User: The target is an alcohol dehydrogenase-like N-terminal domain-containing protein: MEHRALWYRKFGPPEDCLSLESAPLGPRPEGALRVEMRLAPVNPSDLIPMTGAYRHRVQPPLVAGYEGVGQVVEAPAAYQHLIGQRVLPLRGDGTWQTHIDADPTLAIPVPEDIPDALAARAYINPMAAHLMLKTWPVKDRHVLLTGAGSTCASLLAQWAWQQGARSVTGIYRSESRKAELAAMGVESVSLADAARIREAAKNAGITLDALGGEVGSLILNTMPLGGAFVSYGLLSGRPVMAEAHARETHTRFHMRESLGPMTHQAWQSLFQEVWPKLRAADMLDTDLYNLEDWQAALAAYAKPGSRKPLLNLQA

The starting design is a 69-residue minibinder: NLRKKMLRKMKKMVEKMMEMLMKIQKEMEELMRKNGSSKEEIREFEKEMEKIFEPLEEMHIYINSLLAQ

The two are predicted to dock like this:
């Protein structure tokens, strides 16, 4: 049986350092689930580590990918009830491969009613959005989102409304995203329209920023005192630059800091909070690529307004 | 061009700083274990080290974004 995986064995740009490698499937380690992988998305959080930006906690050789869904085909005796079930094999080996030997205490069972395409994306963005809104509640607040065309911003918008936000405004880059934003009740403002961005920032009680850069800085430095500006991504490639008065407004969200102290029992229970919210959510569309076409997937994703790639790991 | 050469030098400097700090952290954690520090004490030290690494992570991402222009 063939095992295929996207490895990076040194740091570099993803298109230069990734290699799709084949080998015979090895024996399953005792104590691990064997998971036949089905789907895994491409997120920015999968690509940045390959560049070496996190070399203090990420060391090649590694298989890439931080989330995905698969079916359990072998299990230790204590976990035989999982055979045939789908799981998210998280917080272990990289997910851009055909088979994972996963820790049964970290693997998250997938409810039967959740389709593969949703399950594959149930962790990175949904958990980040869920934890941010728990940490910075938005009831009765004016909410400003940057990177509004992204999956995480889409979930933040929908779940901010569910919490009772007073308004939700989204800063977008691609005109192709306006209809999707409107469907979520989001007032859209073009990234290019500094005057409208400034007006939105003047009224924002909370900003959830995926972008950084000049736009993030403009918003941060314009927001009223007493608001919160939460940095959770750097899609622009640049951090925000806070003026002295805005430094207390600026905070950072790091998912690993929230999850790191969590017991395995708390980890398993956390998804019980997320699954109902995902069932009700409208997820942005994806484009499907076979694993061998990974270079095309990365090239397509690099373009503004692109849909999130979803790798077919069974092809 | 001279700008891209300078950016690559800066990136290498950031990478060297990160690697030096990684070695210091590893040595300190080993000393902590030998002196009987708890797993919790080592975890707290790791949290403090992450705060030191964070600006370097951001600088590395930024330099790469400039090189991509």
């Amino acid at each position: 049986m063939e095992h295929r995986a996207l490895w990076y064995r040194k740091f570099g740009p993803p298109e230069d350092c990734l290699s799709l490698e084949s080998a015979p499937l090895g024996p399953r380690p005792e104590g691990a689930l064997r998971v036949e992988m089905r789907l895994a998305p491409v997120n920015p959080s999968d690509l940045i580590p390959m560049t070496g930006a996190y070399r203090h906690r990420v060391q090649p050789p590694l298989v890439a990918g931080y989330e995905g869904v698969g079916q359990v085909v072998e299990a230790p005796a204590a976990y035989q009830h999982l055979i045939g079930q789908r799981v998210l094999p998280l917080r272990g080996d990289g997910t851009w491969q055909t088979h994972i030997d996963a820790d049964p205490t970290l693997a998250i069972p997938v409810p039967e009613d959740i389709p593969d395409a949703l399950a594959a994306r149930a962790y990175i963005n949904p958990m980040a959005a869920h934890l941010m809104l728990k940490t910075w509640p938005v009831k009765d607040r004016h909410v400003l989102l940057t990177g509004a065309g992204s999956t995480c911003a889409s979930l933040l918008a929908q779940w901010a409304w569910q919490q009772g936000a007073r308004s939700v405004t989204g800063i977008y880059r691609s005109e192709s995203r306006k209809a999707e934003l409107a469907a979520m009740g989001v007032e859209s403002v073009s990234l290019a329209d500094a005057a409208r961005i400034r007006e939105a920032a003047k009224n924002a009680g909370i900003t959830l920023d995926a972008l950084g850069g000049e736009v993030g800085s403009l918003i941060l430095n314009t927001m009223p005192l007493g608001g919160a500006f939460v940095s959770y991504g750097l899609l622009s490639g640049r951090p925000v630059m806070a003026e002295a008065h805005a430094r207390e407004t600026h905070t950072r969200f790091h998912m690993r800091e929230s999850l790191g102290p969590m017991t395995h029992q708390a980890w398993q229970s956390l998804f019980q909070e997320v699954w109902p919210k995902l069932r009700a959510a409208d997820m942005l569309d994806t484009d499907l690529y076979n694993l061998e076409d990974w270079q095309a997937a990365l090239a397509a994703y690099a373009k503004p307004g692109s849909r999130k790639p979803l790798l077919n790991l069974q092809a | 061009n001279l700008r891209k050469k300078m950016l690559r030098k800066m990136k290498k400097m950031v990478e060297k700083m990160m690697e030096m700090l990684m070695k210091i952290q590893k040595e300190m954690e080993e000393l902590m274990r030998k002196n009987g520090s708890s797993k919790e004490e080592i975890r707290e030290f790791e949290k403090e080290m992450e705060k030191i690494f964070e600006p370097l992570e951001e600088m590395h991402i930024y330099i790469n974004s400039l090189l991509a222009q």

How does it sit?

Model: Its first helix lays Glu15, Met18, Glu19 and Met22 against a target loop carrying Arg55 and His56. Its second runs from that loop past the target's Arg252 to the loop around Gly237. All structures and outcomes here are computed predictions, with no experimental check.

User: What do E27T and F53Y do? Glu27 has no lasting contact, and Phe53 rests on the target's His56.

Model: This variant outperforms the start in silico and becomes the parent, the design that further replacements build on. Tyr53 still rests on His56 and Thr27 stays off the target, so the contacts don't explain the gain.

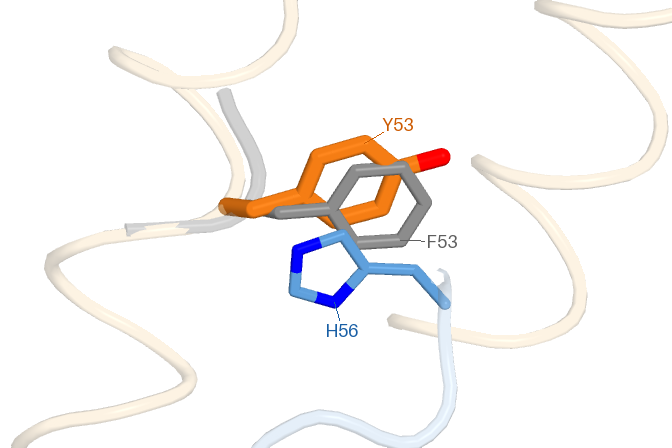
F53Y beside the target's His56, with the old side chain gray, the new one orange and target residues blue. Dashes in these pictures mark polar contacts in a single prediction; the text follows the consensus of the predictions, so the two can differ.

User: And E19D, K39E and Y53F? Glu19 pairs with the target's Arg55 and Tyr53 lies on His56, while Lys39 makes no contact.

Model: The modelled interface holds level, and the parent stays. Asp19 keeps the salt bridge, Phe53 keeps His56 and Glu39 is free, though Met22 leaves Arg55. Preserving the charge and the ring probably suffices.

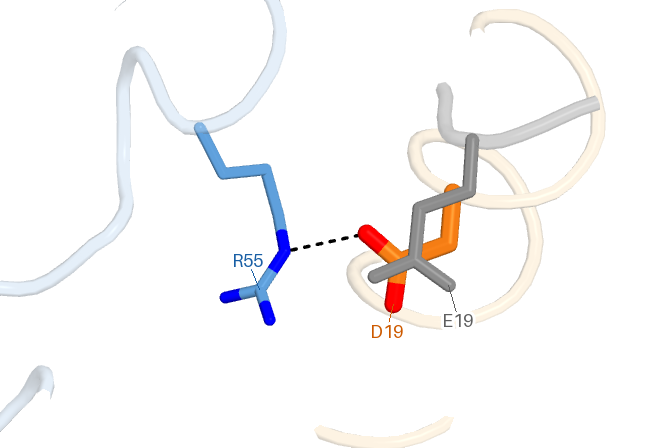
E19D next to the target's Arg55.

User: Glu54 forms a salt bridge with the target's Arg252 and a hydrogen bond with His254, and Tyr62 lies against Arg238. What about E54Y with Y62F?

Model: The pair underperforms in silico. The binder's new Tyr54 reaches the target's His254 and Glu257 but abandons Arg252, while Phe62 touches Arg238 and Pro239. The lost charge pair is a plausible cause, though several other contacts also go.

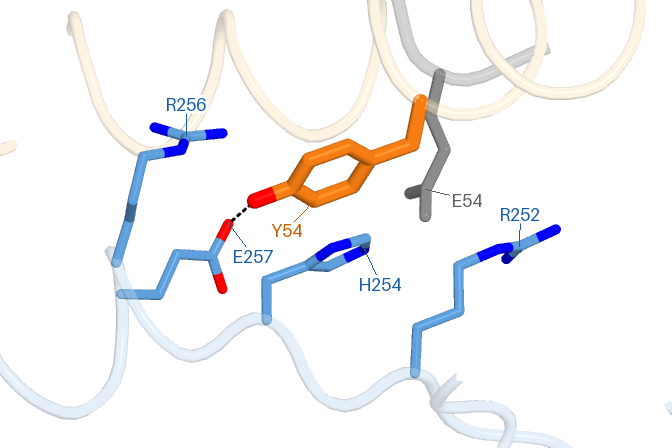
E54Y among the target's Arg252, His254, Arg256 and Glu257.

User: How about E50L, E57D and E58G? Glu50 and Glu57 both hydrogen-bond to the target's His56 and pair with Arg256 and Arg57, respectively. Glu58 meets Arg252 and Pro239.

Model: The modelled interface deteriorates sharply, and no reliable placement emerges. Removing two acids and shortening a third probably costs too much on this arginine-rich surface, and glycine may loosen the helix.

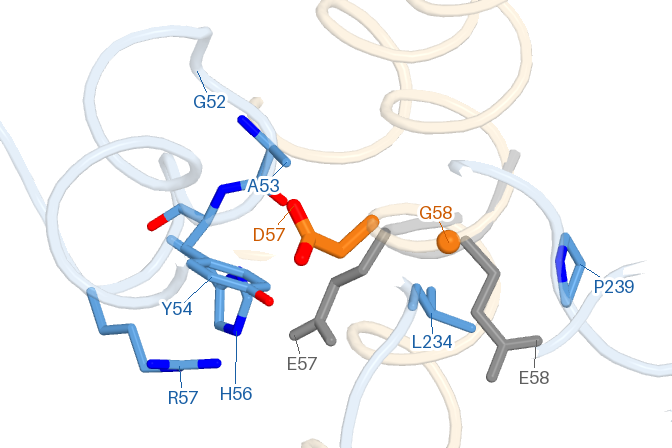
E57D and E58G overlaid on the parent's pose, near the target's Tyr54, His56, Arg57 and Pro239.

User: Glu15 pairs with the target's Arg55, and Glu54 with Arg252. What happens with E15R and E54S?

Model: In silico, this falls far below the parent. Arg15 puts a positive charge beside Arg55, and Ser54 holds nothing. Repulsion and the two missing salt bridges likely outweigh new hydrogen bonds from the binder's His60 to the target's Thr51.

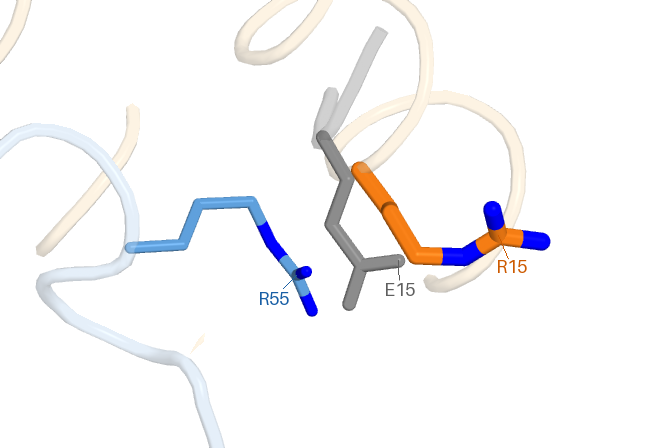
E15R beside the target's Arg55.

User: Take E19Q, Y53R and N64I. The old residues pair with the target's Arg55, rest on His56 and graze Thr51, in that order.

Model: They underperform heavily in silico. Ile64 settles on the target's Thr51 and Ala53, but Gln19 and Arg53 only brush His56, and the binder's Met18 and Met22 let go of Arg55. Losing an acid and adding a positive charge probably suits this basic loop poorly.

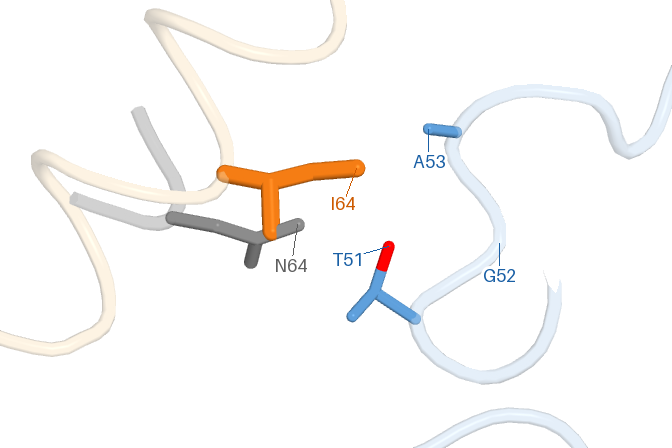
N64I near the target's Thr51, Gly52 and Ala53.

User: What of E15I, M22G and E57P? Glu15 and Met22 touch the target's Arg55, and Met22 and Glu57 touch His56.

Model: The modelled interface deteriorates severely, leaving no trustworthy pose. Proline lacks the backbone hydrogen a helix needs, glycine offers no side chain for packing, and two salt-bridging acids are gone. Any of these could contribute.

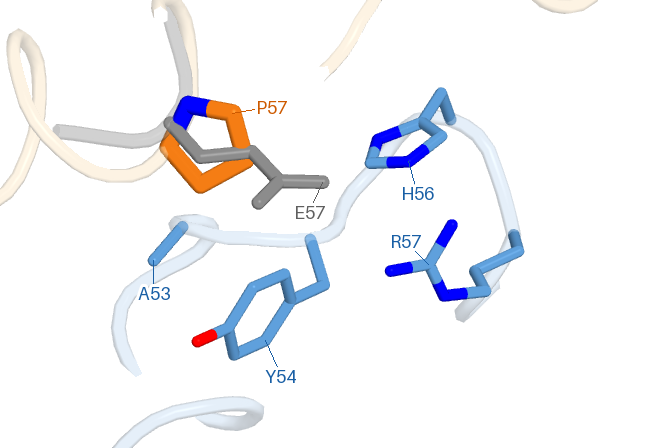
E57P by the target's Ala53, Tyr54, His56 and Arg57.

User: And K39E, S65T and Q69E? Ser65 just grazes the target's Gly237, and the other two have no lasting contact.

Model: The modelled interface improves, and all three carry forward into a new parent. Thr65 sits against Gly237 and hydrogen-bonds to its backbone, while Glu69 forms a salt bridge with the target's Arg238. Glu39 remains free, so the better grip on this loop is the likely reason, though no replacement is tested alone.

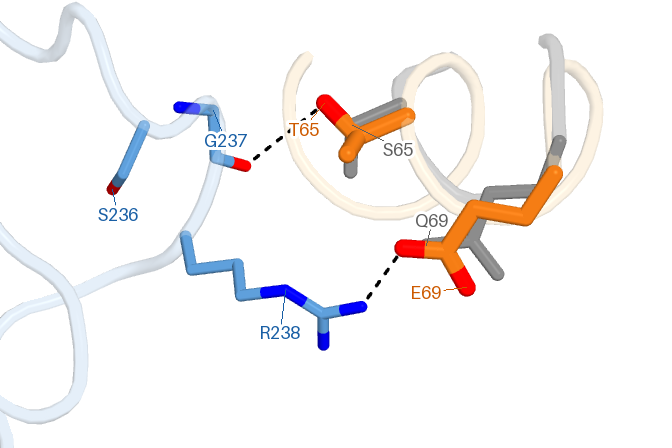
S65T and Q69E alongside the target's Ser236, Gly237 and Arg238.

User: What about E54Q and L66K? Glu54 holds the target's Arg252 and His254, and Leu66 brushes Arg238.

Model: This variant underperforms the new parent in silico. Gln54 keeps the His254 hydrogen bond but loses the salt bridge, Lys66 makes no contact, and the binder's Ile61 slips off Leu234 and Gly237. Glutamine is nearly glutamate's shape, which suggests that the charge matters, although Lys66 may share the blame.

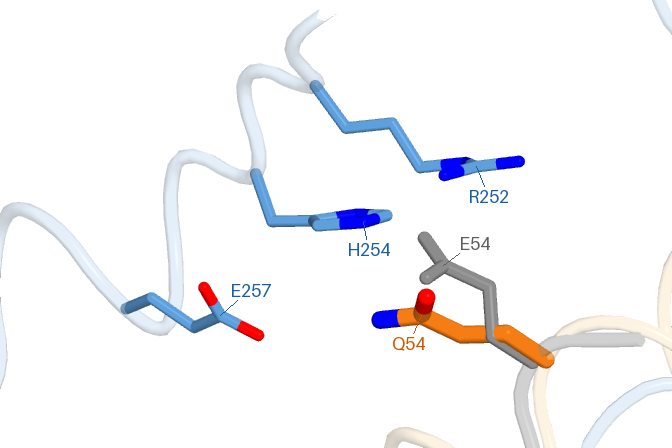
E54Q near the target's Arg252, His254 and Glu257.

User: Suppose that same Glu54 changes by E54R, together with N64L, where Asn64 lightly touches the target's Thr51?

Model: The modelled interface deteriorates greatly. Arg54 pairs with the target's Glu257 and Leu64 touches Ala53, but the binder's Glu19 loses Arg55 and Glu50 loses its hydrogen bond to His56. An arginine against Arg252 may shift the binder enough to disturb these distant contacts.

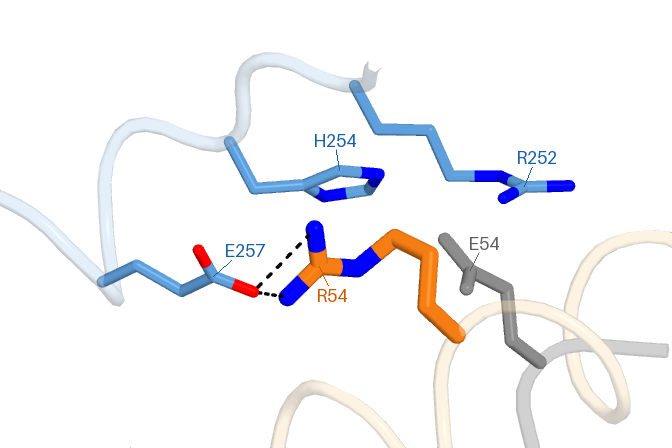
E54R amid the target's Arg252, His254 and Glu257.

User: Glu19, Glu57 and Glu69 pair with the target's Arg55, Arg57 and Arg238. How do E19K, E57D and E69F fare?

Model: They underperform by a wide margin in silico. Lys19 faces Arg55 with like charge, Asp57 bonds to the backbone of the target's Tyr54 but misses His56 and Arg57, and Phe69 finds no partner. Aspartate seems too short here, and losing all three salt bridges probably drives the drop.

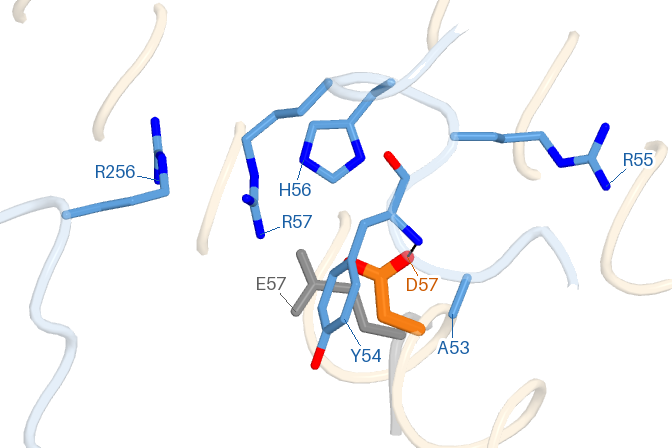
E57D near the target's Tyr54, His56 and Arg57.

User: What follows from Y53T and E69Q? Tyr53 lies on the target's His56, and Glu69 pairs with Arg238.

Model: The result is a steep deterioration in the modelled interface. Thr53 still touches His56, but the binder's Glu50 loses its hydrogen bond there, and Gln69 only skims Arg238. An earlier parent managed with Gln69, so the missing ring is the stronger suspect.

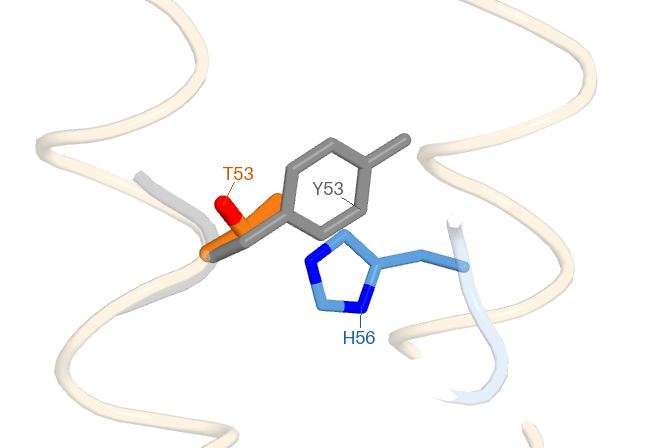
Y53T beside the target's His56.

User: And E15L with E57L? Glu15 pairs with the target's Arg55, while Glu57 engages Tyr54, His56 and Arg57.

Model: The variant badly underperforms in silico, and its position on the target is uncertain. Leucine can supply neither salt bridges nor the hydrogen bond to His56, which may leave the binder poorly anchored.

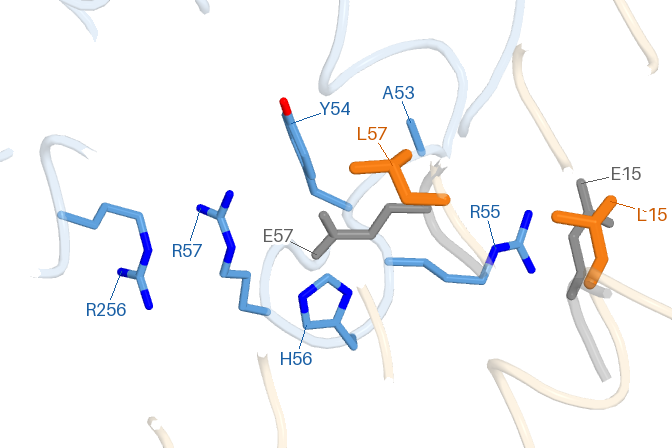
E57L and E15L around the target's loop from Ala53 to Arg57.

User: What if E15L, at that Arg55 contact, comes with E57V and E58D? Glu57 holds the target's His56 and Arg57, and Glu58 pairs with Arg252.

Model: The modelled interface deteriorates, but less drastically. Leu15 rests on the target's Arg55, Val57 on Ala53 and Tyr54, and Asp58 keeps the Arg252 salt bridge. Nonpolar packing seems to make up only partly for the lost charge pairs. The contacts don't establish why valine with Asp58 fares better than leucine.

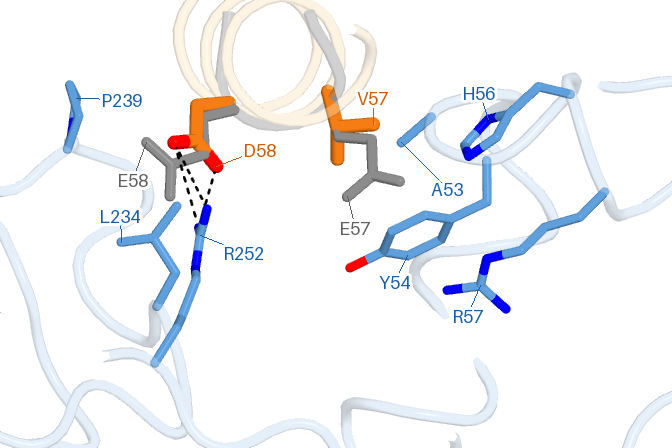
E57V and E58D near the target's Ala53, Tyr54, His56, Arg57, Pro239 and Arg252.

User: Which design is best overall?

Model: The one carrying E27T, K39E, F53Y, S65T and Q69E, which outperforms the start in silico with a confidently predicted interface: NLRKKMLRKMKKMVEKMMEMLMKIQKTMEELMRKNGSSEEEIREFEKEMEKIYEPLEEMHIYINTLLAE

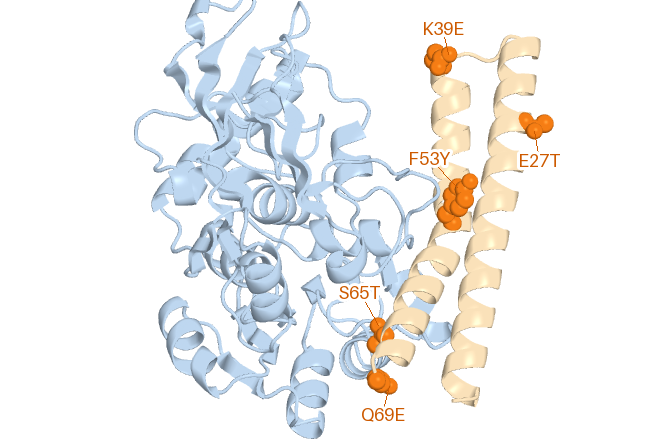
The final complex, with the target pale blue, the binder pale orange and side chains that differ from the start as orange spheres.

User: So what does this target want from a binder?

Model: The predictions favor acids facing its arginines: Glu15 and Glu19 (or Asp19) at Arg55, Glu50 and Glu57 at His56 and Arg57, Glu54 and Glu58 at Arg252, and Glu69 at Arg238. They also favor an aromatic ring at binder position 53 against His56, and Thr65 at the backbone of Gly237. The binder's Met18, Met22, His60, Ile61 and Tyr62 supply the surrounding packing.

They disfavor positive charges at binder positions 15, 19, 53 and 54, neutralizing Glu54, shortening Glu57 or making it nonpolar, and glycine or proline within the helices. Because replacements came in groups, these patterns are firmer than the verdict on any single one.